The target is a DUF5675 domain-containing protein from Gammaproteobacteria.

Target sequence: MLTLYRKYFPDRTESELTMPDGTKICFLERPDLNNIPFKSCIPEGVYIVDRDYTGQHQFYRLRDVEGRTDIEIHLANYVHQLAGCLAPCMKIVDGVGINSEAAMDILLEWFGDSSWILEITHELD

Starting minibinder: QTKEEIKELVKEEYLFSSVFVEYGLDELKEILVEIYKLVKKDGDIDKEKLKELIEKLEKEIEKIKKSIKKSPKVKKMISYLERILEKLKELLKQ

Folding the sequences together gives this model.
Amino acid sequence: MLTLYRKYFPDRTESELTMPDGTKICFLERPDLNNIPFKSCIPEGVYIVDRDYTGQHQFYRLRDVEGRTDIEIHLANYVHQLAGCLAPCMKIVDGVGINSEAAMDILLEWFGDSSWILEITHELD
Amino acid sequence: QTKEEIKELVKEEYLFSSVFVEYGLDELKEILVEIYKLVKKDGDIDKEKLKELIEKLEKEIEKIKKSIKKSPKVKKMISYLERILEKLKELLKQ
Repeated sequence: MLTLYRKYFPDRTESELTMPDGTKICFLERPDLNNIPFKSCIPEGVYIVDRDYTGQHQFYRLRDVEGRTDIEIHLANYVHQLAGCLAPCMKIVDGVGINSEAAMDILLEWFGDSSWILEITHELD
Repeated sequence: QTKEEIKELVKEEYLFSSVFVEYGLDELKEILVEIYKLVKKDGDIDKEKLKELIEKLEKEIEKIKKSIKKSPKVKKMISYLERILEKLKELLKQ
């Protein structure tokens, strides 16, 4: 299980994921607007993440997100490209994700076709 | 503390992701998520839910032992699941 640590901003959410080898990747998300579809990031919690082959550009999908459908981890660099999905990136500069493809390749190397467990929180352990 | 040990064990589930996919062990991932949610919650443990999760995990381990060829990876996964089960039973006694 990996833990995604969020930092909330008025216009976006920026998150960090540390891989088991210490490699760090970022995620870009929508701001927290009380789980409003298409506008908000998803609620904090624990999710099962499945490999998703049904979309042409989608790589992973979150299972059973409360009040939402089709919540994916997919390639993106800008918040407006997200409708509540999560975009991996190598870093975030001034709210813009850098090199989403390389960050996705890191996830694919670790998990491939496997399901994995993702905790989303803002609290440090 | 037993709660913390269980949390750290569940975090290791990614080591067995390929085995879970290969043998269609999706119910185990659901059980592990429920265990994590139970032990992360502040306050006293819901002992009824704890007993339920122990029984579910025991049944899944027995199914694996009876129905799946025990490669080295499968044996390591069984040992991992049995460590979690042992800690859950320890928690129930507290």

Nothing here rests on binding measurements: every structure and every effect is predicted.

## E12->Q

Does a charge in the binder's first helix matter if its residue, E12, makes no lasting contact with the target? With E12->Q, predicted affinity is essentially unchanged, and the starting design remains the running best. Glutamine makes no contact either. The binder's E13 and S17 lose hydrogen bonds to the target's backbone, and E13 slips off the target's M1, at no apparent cost.

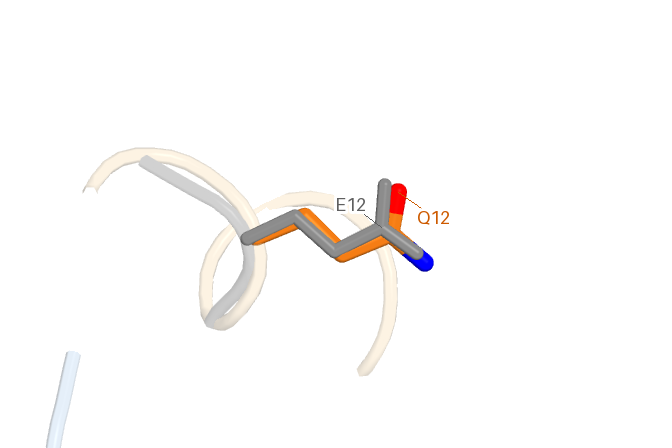
E12->Q, with no target residue near enough to draw; in the close-ups, old side chains are gray, new ones orange and target residues blue. Each close-up shows one of several predicted models, with close polar atoms joined by dashes; the text follows the consensus of the predictions, so the two can differ.

## Y14->L

The binder's Y14 rests against P20, in a target loop. Can leucine do the same job? Predicted binding is far weaker with Y14->L. The mutant cannot be placed on the target with confidence, so its contacts are unknown. Aromatic rings often stack well on proline, and a shorter, branched side chain may be a poor substitute.

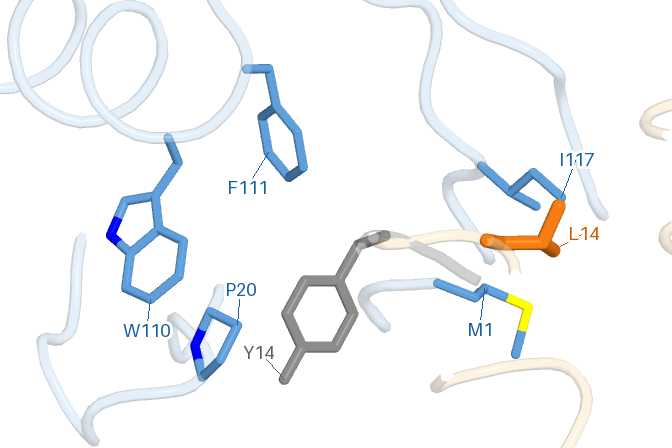
Y14->L laid onto the earlier design's pose, with the target's M1, P20, W110, F111 and I117.

## K29->M

In the binder's second helix, K29 lies against the target's S115 and hydrogen bonds to its backbone. What does K29->M do here? Predicted affinity rises, and this mutant becomes the running best. Methionine keeps touching S115 and also reaches the target's strand residues I48, W116 and I117. Covering that hydrophobic patch probably outweighs losing the hydrogen bonds that the binder's K29 and S17 made to the S115 backbone.

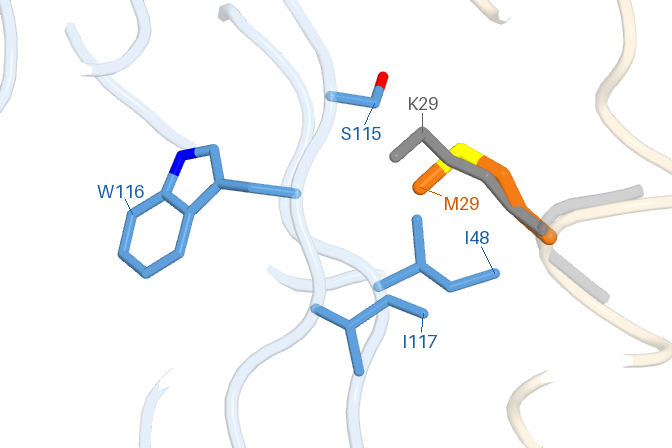
K29->M with the target's I48, S115, W116 and I117.

## S17->M

The binder's S17, in the first helix, now only grazes the target's S114 and S115. How does S17->M fare? It comes out behind in the prediction, even though methionine settles against the target's F111 and S114. The added contact does not explain the loss, though a long side chain may crowd a spot that suits a small one.

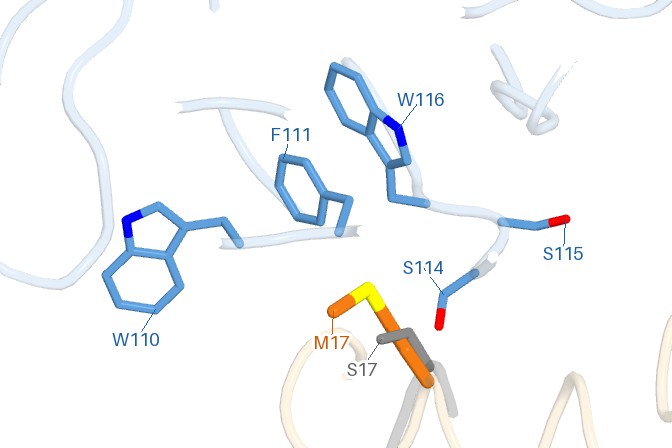
S17->M with the target's W110, F111, S114, S115 and W116.

## Y14->H

Can a smaller, more polar ring take over from the binder's Y14 against the target's P20? The calculation disfavors Y14->H. Histidine still meets P20, but it likely offers the proline less nonpolar surface than tyrosine does.

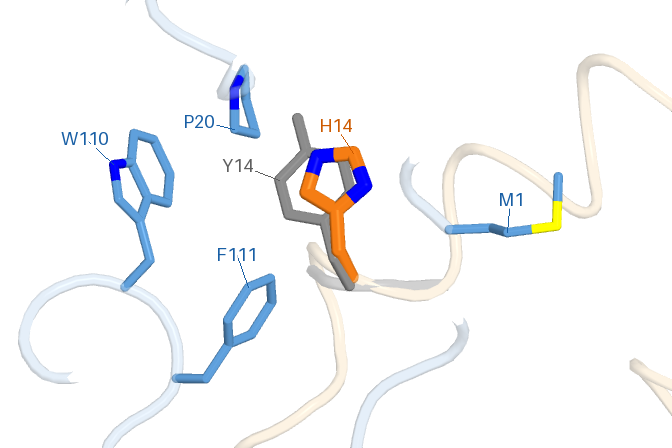
Y14->H with the target's M1, P20, W110 and F111.

## K37->G

The binder's K37, in the second helix, leans on the target's V46. What happens when K37->G removes the side chain? Predicted affinity falls sharply. Glycine has no steady contact with the target, so the cover that lysine's hydrocarbon stem gave V46 is gone. Glycine also tends to destabilize helices, and both effects may contribute.

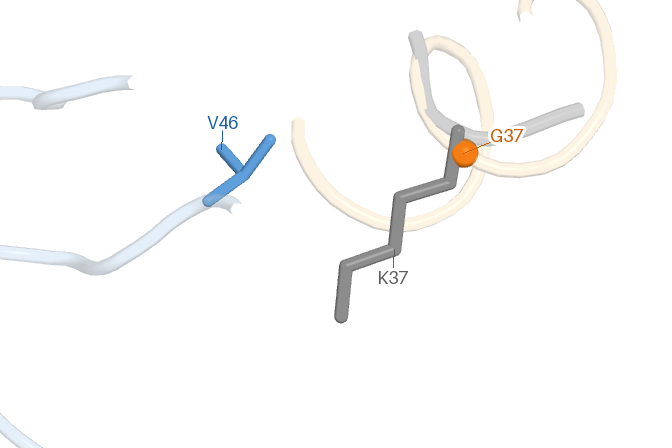
K37->G with the target's V46.

## E48->K

Does reversing a charge in the binder's third helix matter, given that E48 has no regular partner on the target? E48->K comes out about level in the prediction and is not kept. Lysine finds no partner either, so the site is probably too remote for its charge to count.

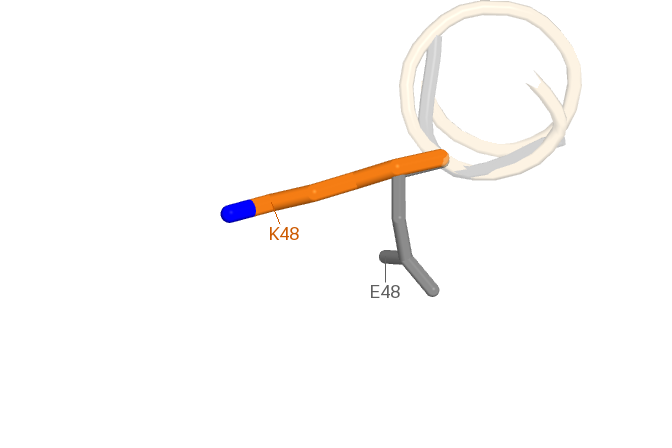
E48->K, with no target residue close enough to show.

## K7->E

The binder's K7, early in the first helix, holds no steady contact with the target. What does K7->E bring? Predicted binding is weaker. Glutamate makes no direct contact, but elsewhere the salt bridge from the binder's K40 to the target's E119 disappears. A new negative charge near the target's D125 may be unwelcome, although the contacts do not establish the cause.

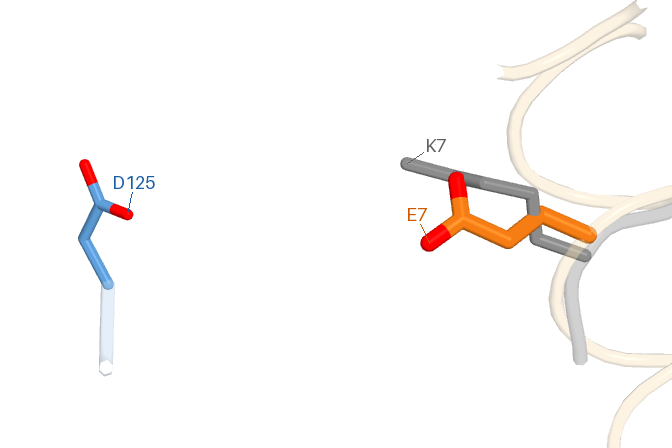
K7->E with the target's D125.

## Y14->F

Does the binder's Y14 need its hydroxyl group as it lies on the target's P20? Y14->F falls behind the running best in the prediction. Phenylalanine retains the P20 contact, so an aromatic ring alone seems insufficient. The hydroxyl may add useful reach or polarity, but no hydrogen bond is seen that would account for the difference.

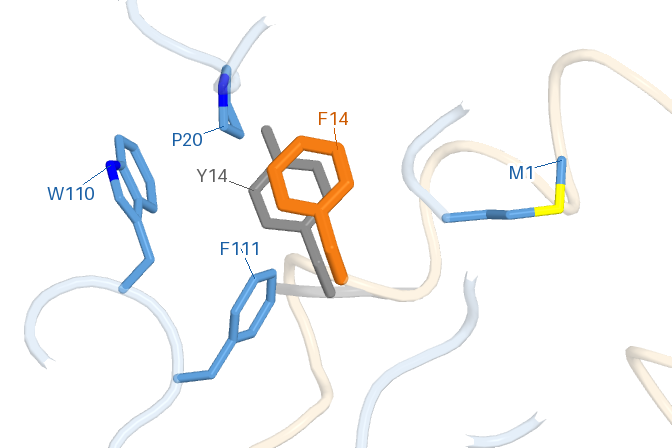
Y14->F with the target's M1, P20, W110 and F111.

## K40->I

The binder's K40, in the second helix, forms a salt bridge with the target's E119. How does a hydrophobic side chain do there? With K40->I, predicted affinity drops. Isoleucine only brushes E119 and cannot pair with its charge, which is the likely cost.

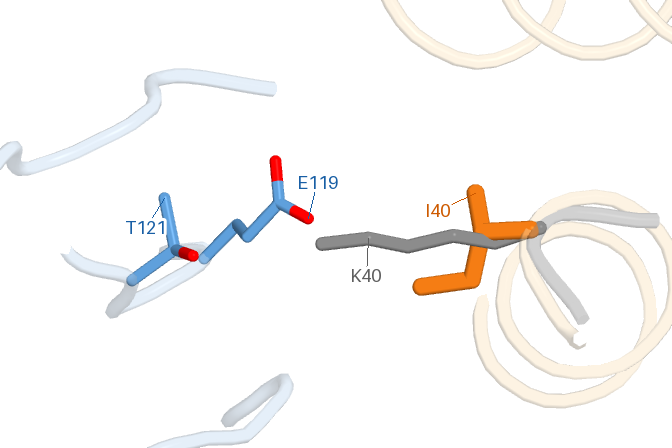
K40->I with the target's E119 and T121.

## Y14->W

What if Y14->W sets a larger ring against the target's P20, where the binder's tyrosine sits? The calculation has no clear preference, and tyrosine stays. Tryptophan keeps the P20 contact and extends to the target's W110. Taken with leucine, histidine and phenylalanine, this suggests that the site suits a large aromatic side chain carrying a polar group.

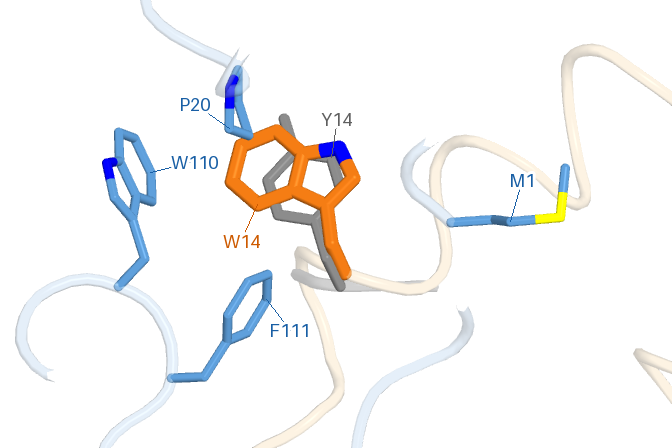
Y14->W with the target's M1, P20, W110 and F111.

## D26->E

In the binder's second helix, D26 forms a salt bridge with the target's R63. Does it matter if D26->E lengthens the side chain by a carbon? Predicted binding holds about steady, and the change is not carried forward. Glutamate has no lasting target contact, so the bridge may be worth little, perhaps because aspartate also sits near the like charge of the target's D50.

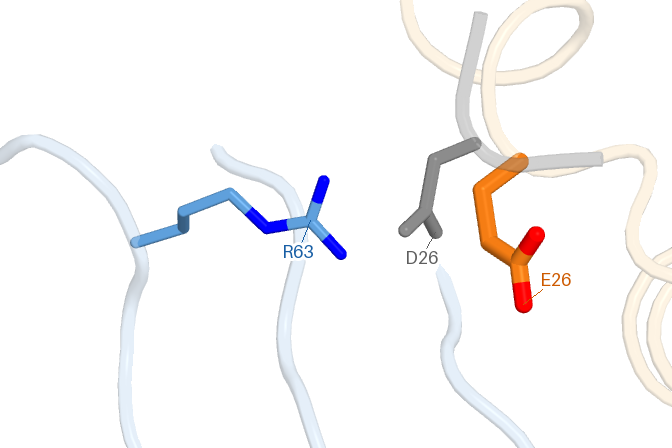
D26->E with the target's R63.

## V21->A

The binder's V21, in the first helix, touches S114 and S115 in a target loop. What comes of trimming it with V21->A? The calculation favors this mutant, making it the new running best. Alanine touches only S114, so extra contact is not the explanation. Valine's branching close to the backbone may sit awkwardly in the helix or against this polar loop.

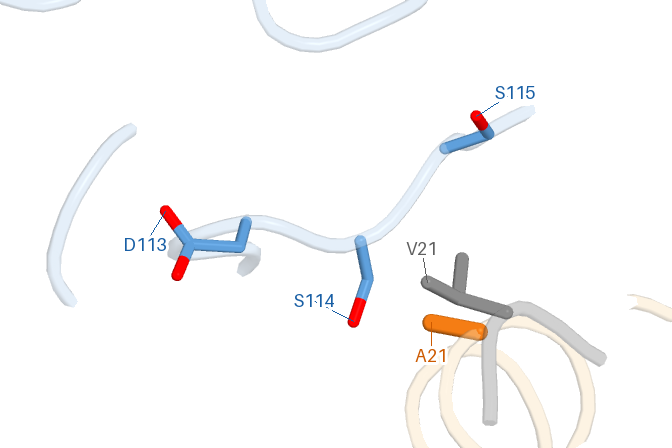
V21->A with the target's D113, S114 and S115.

## E13->D

From the first helix, the binder's E13 hydrogen bonds to the backbone of the target's M1 and lies against I117. Can a shorter acid stand in? E13->D gives weaker predicted binding. Aspartate keeps the hydrogen bond and touches both M1 and I117, so the contacts offer no clear reason. It may hold them with more strain, and it is generally a poorer helix former.

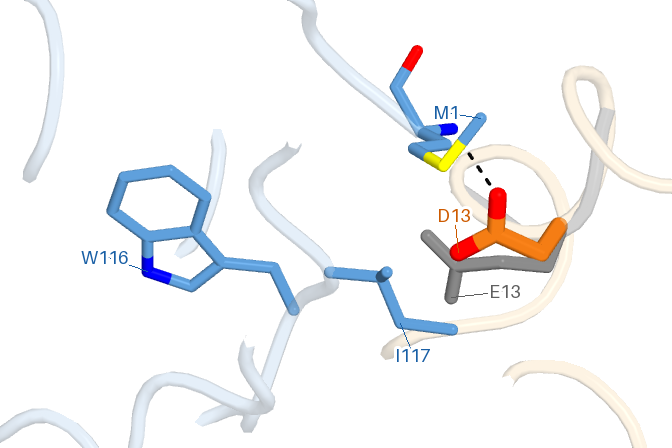
E13->D with the target's M1, W116 and I117.

## Q1->S

Does the binder's first residue, Q1, play a part from a loop with no stable target contact? Q1->S makes no real difference to predicted affinity and is not adopted. Serine stays clear of the target too, as might be expected of a loose chain end.

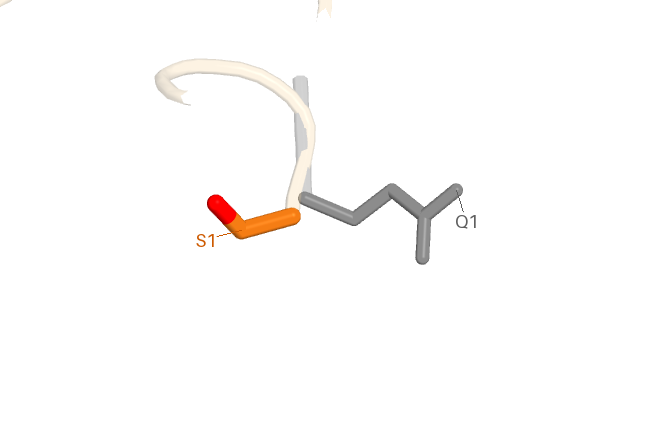
Q1->S, with no target residue within drawing range.

## A21->H

The binder's A21 touches the target's S114. What does a polar ring do in its place? A21->H comes out ahead in the prediction and takes over as the running best. Histidine lies against the target's D113 and S114 and hydrogen bonds to the D113 backbone. Valine's trouble was therefore probably shape or chemistry more than size, as the loop appears to welcome a longer side chain that can hydrogen bond.

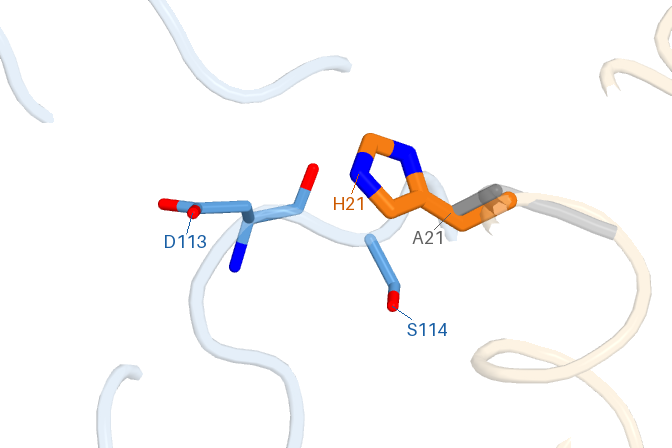
A21->H with the target's D113 and S114.

## E13->T

Can threonine reproduce the binder's E13 contacts, a hydrogen bond to the target's M1 backbone and a touch on I117? Predicted affinity falls with E13->T. Threonine loses both and merely skims M1. The binder's D26 also no longer sits close to the target's D50, but any relief from that is evidently not enough. With both shorter replacements behind in the prediction, glutamate's reach likely matters.

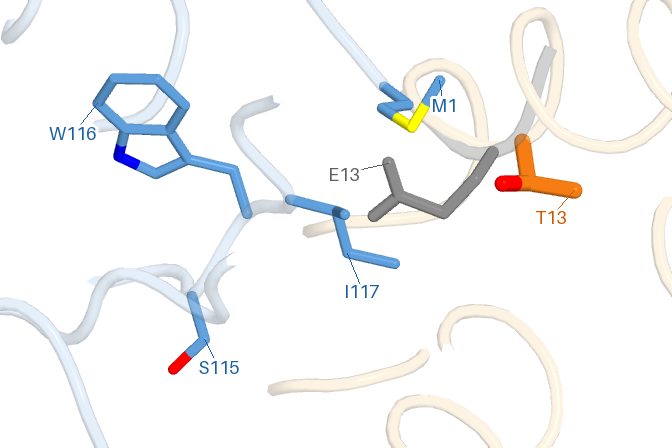
E13->T with the target's M1, S115, W116 and I117.

## M29->F

The binder's M29 spans the target's I48, S115, W116 and I117. How does an aromatic ring compare? M29->F roughly ties with the running best in the prediction, so methionine stays. Phenylalanine keeps I48, S115 and I117 but misses W116. The binder's H21 also loses its hydrogen bond to the target's D113, and its K37 leaves the target's V46. The ring may cover the hydrophobic patch well enough to offset those losses.

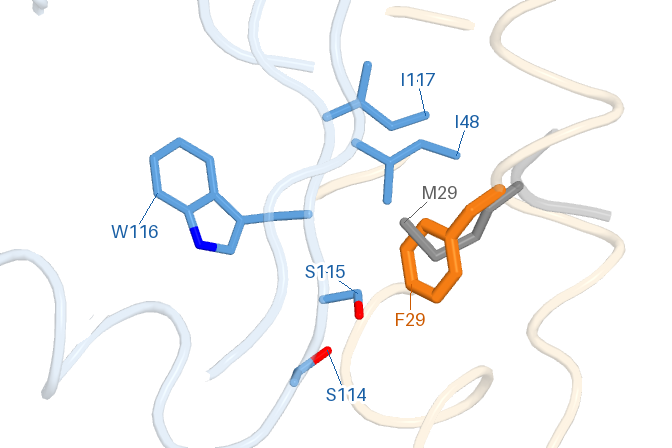
M29->F with the target's I48, S114, S115, W116 and I117.

## K40->R

Does it matter which positive residue supplies the salt bridge that the binder's K40 makes with the target's E119? Predicted binding is much the same with K40->R, and lysine is retained. Arginine preserves the bridge. Set beside the isoleucine result, this suggests that the charge counts for more than the exact shape.

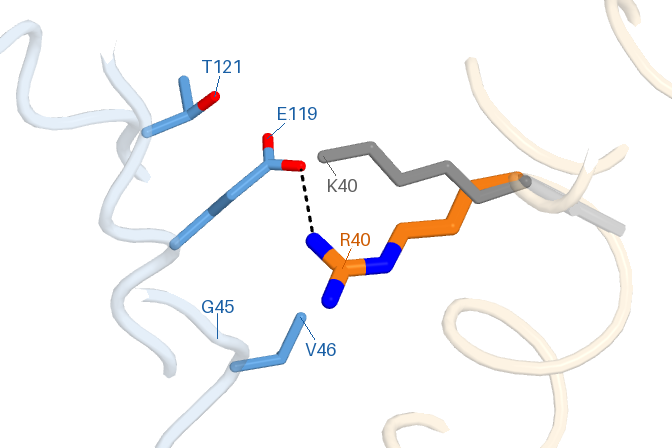
K40->R with the target's G45, V46, E119 and T121.

## What this target wants from a binder

The best design overall carries K29->M and V21->H, the latter reached by way of alanine. Its modelled interface is confident, and its predicted binding is far stronger than that of the start.

Final sequence: QTKEEIKELVKEEYLFSSVFHEYGLDELMEILVEIYKLVKKDGDIDKEKLKELIEKLEKEIEKIKKSIKKSPKVKKMISYLERILEKLKELLKQ

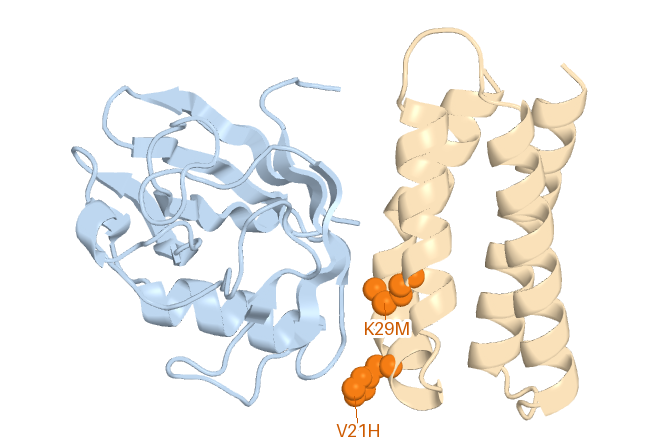
The final complex, with the target in pale blue, the binder in pale orange and the side chains that differ from the start as orange spheres.

Along the binder's second helix, the predictions favor hydrophobic cover for the target's strands. Methionine or phenylalanine suits position 29, over the target's I48 and I117, and lysine is much preferred to glycine at 37, against the target's V46. Position 40 does best with a positive charge facing the target's E119. The binder's V33 and Y36 also meet these strands, and its E30 pairs with the target's R63, but none of these was varied.

Along the first helix, the predictions favor glutamate at 13 for the target's M1 backbone, tyrosine or tryptophan at 14 against the target's P20, and histidine at 21 for the target's D113 backbone. The binder's K11, also unvaried, holds M1 through a backbone hydrogen bond.

The calculation disfavors shorter residues at binder position 13, smaller ones at 14 (leucine above all), methionine at 17, glycine at 37, isoleucine at 40 and glutamate at 7. It is indifferent to the changes tried at binder positions 1, 12, 26 and 48.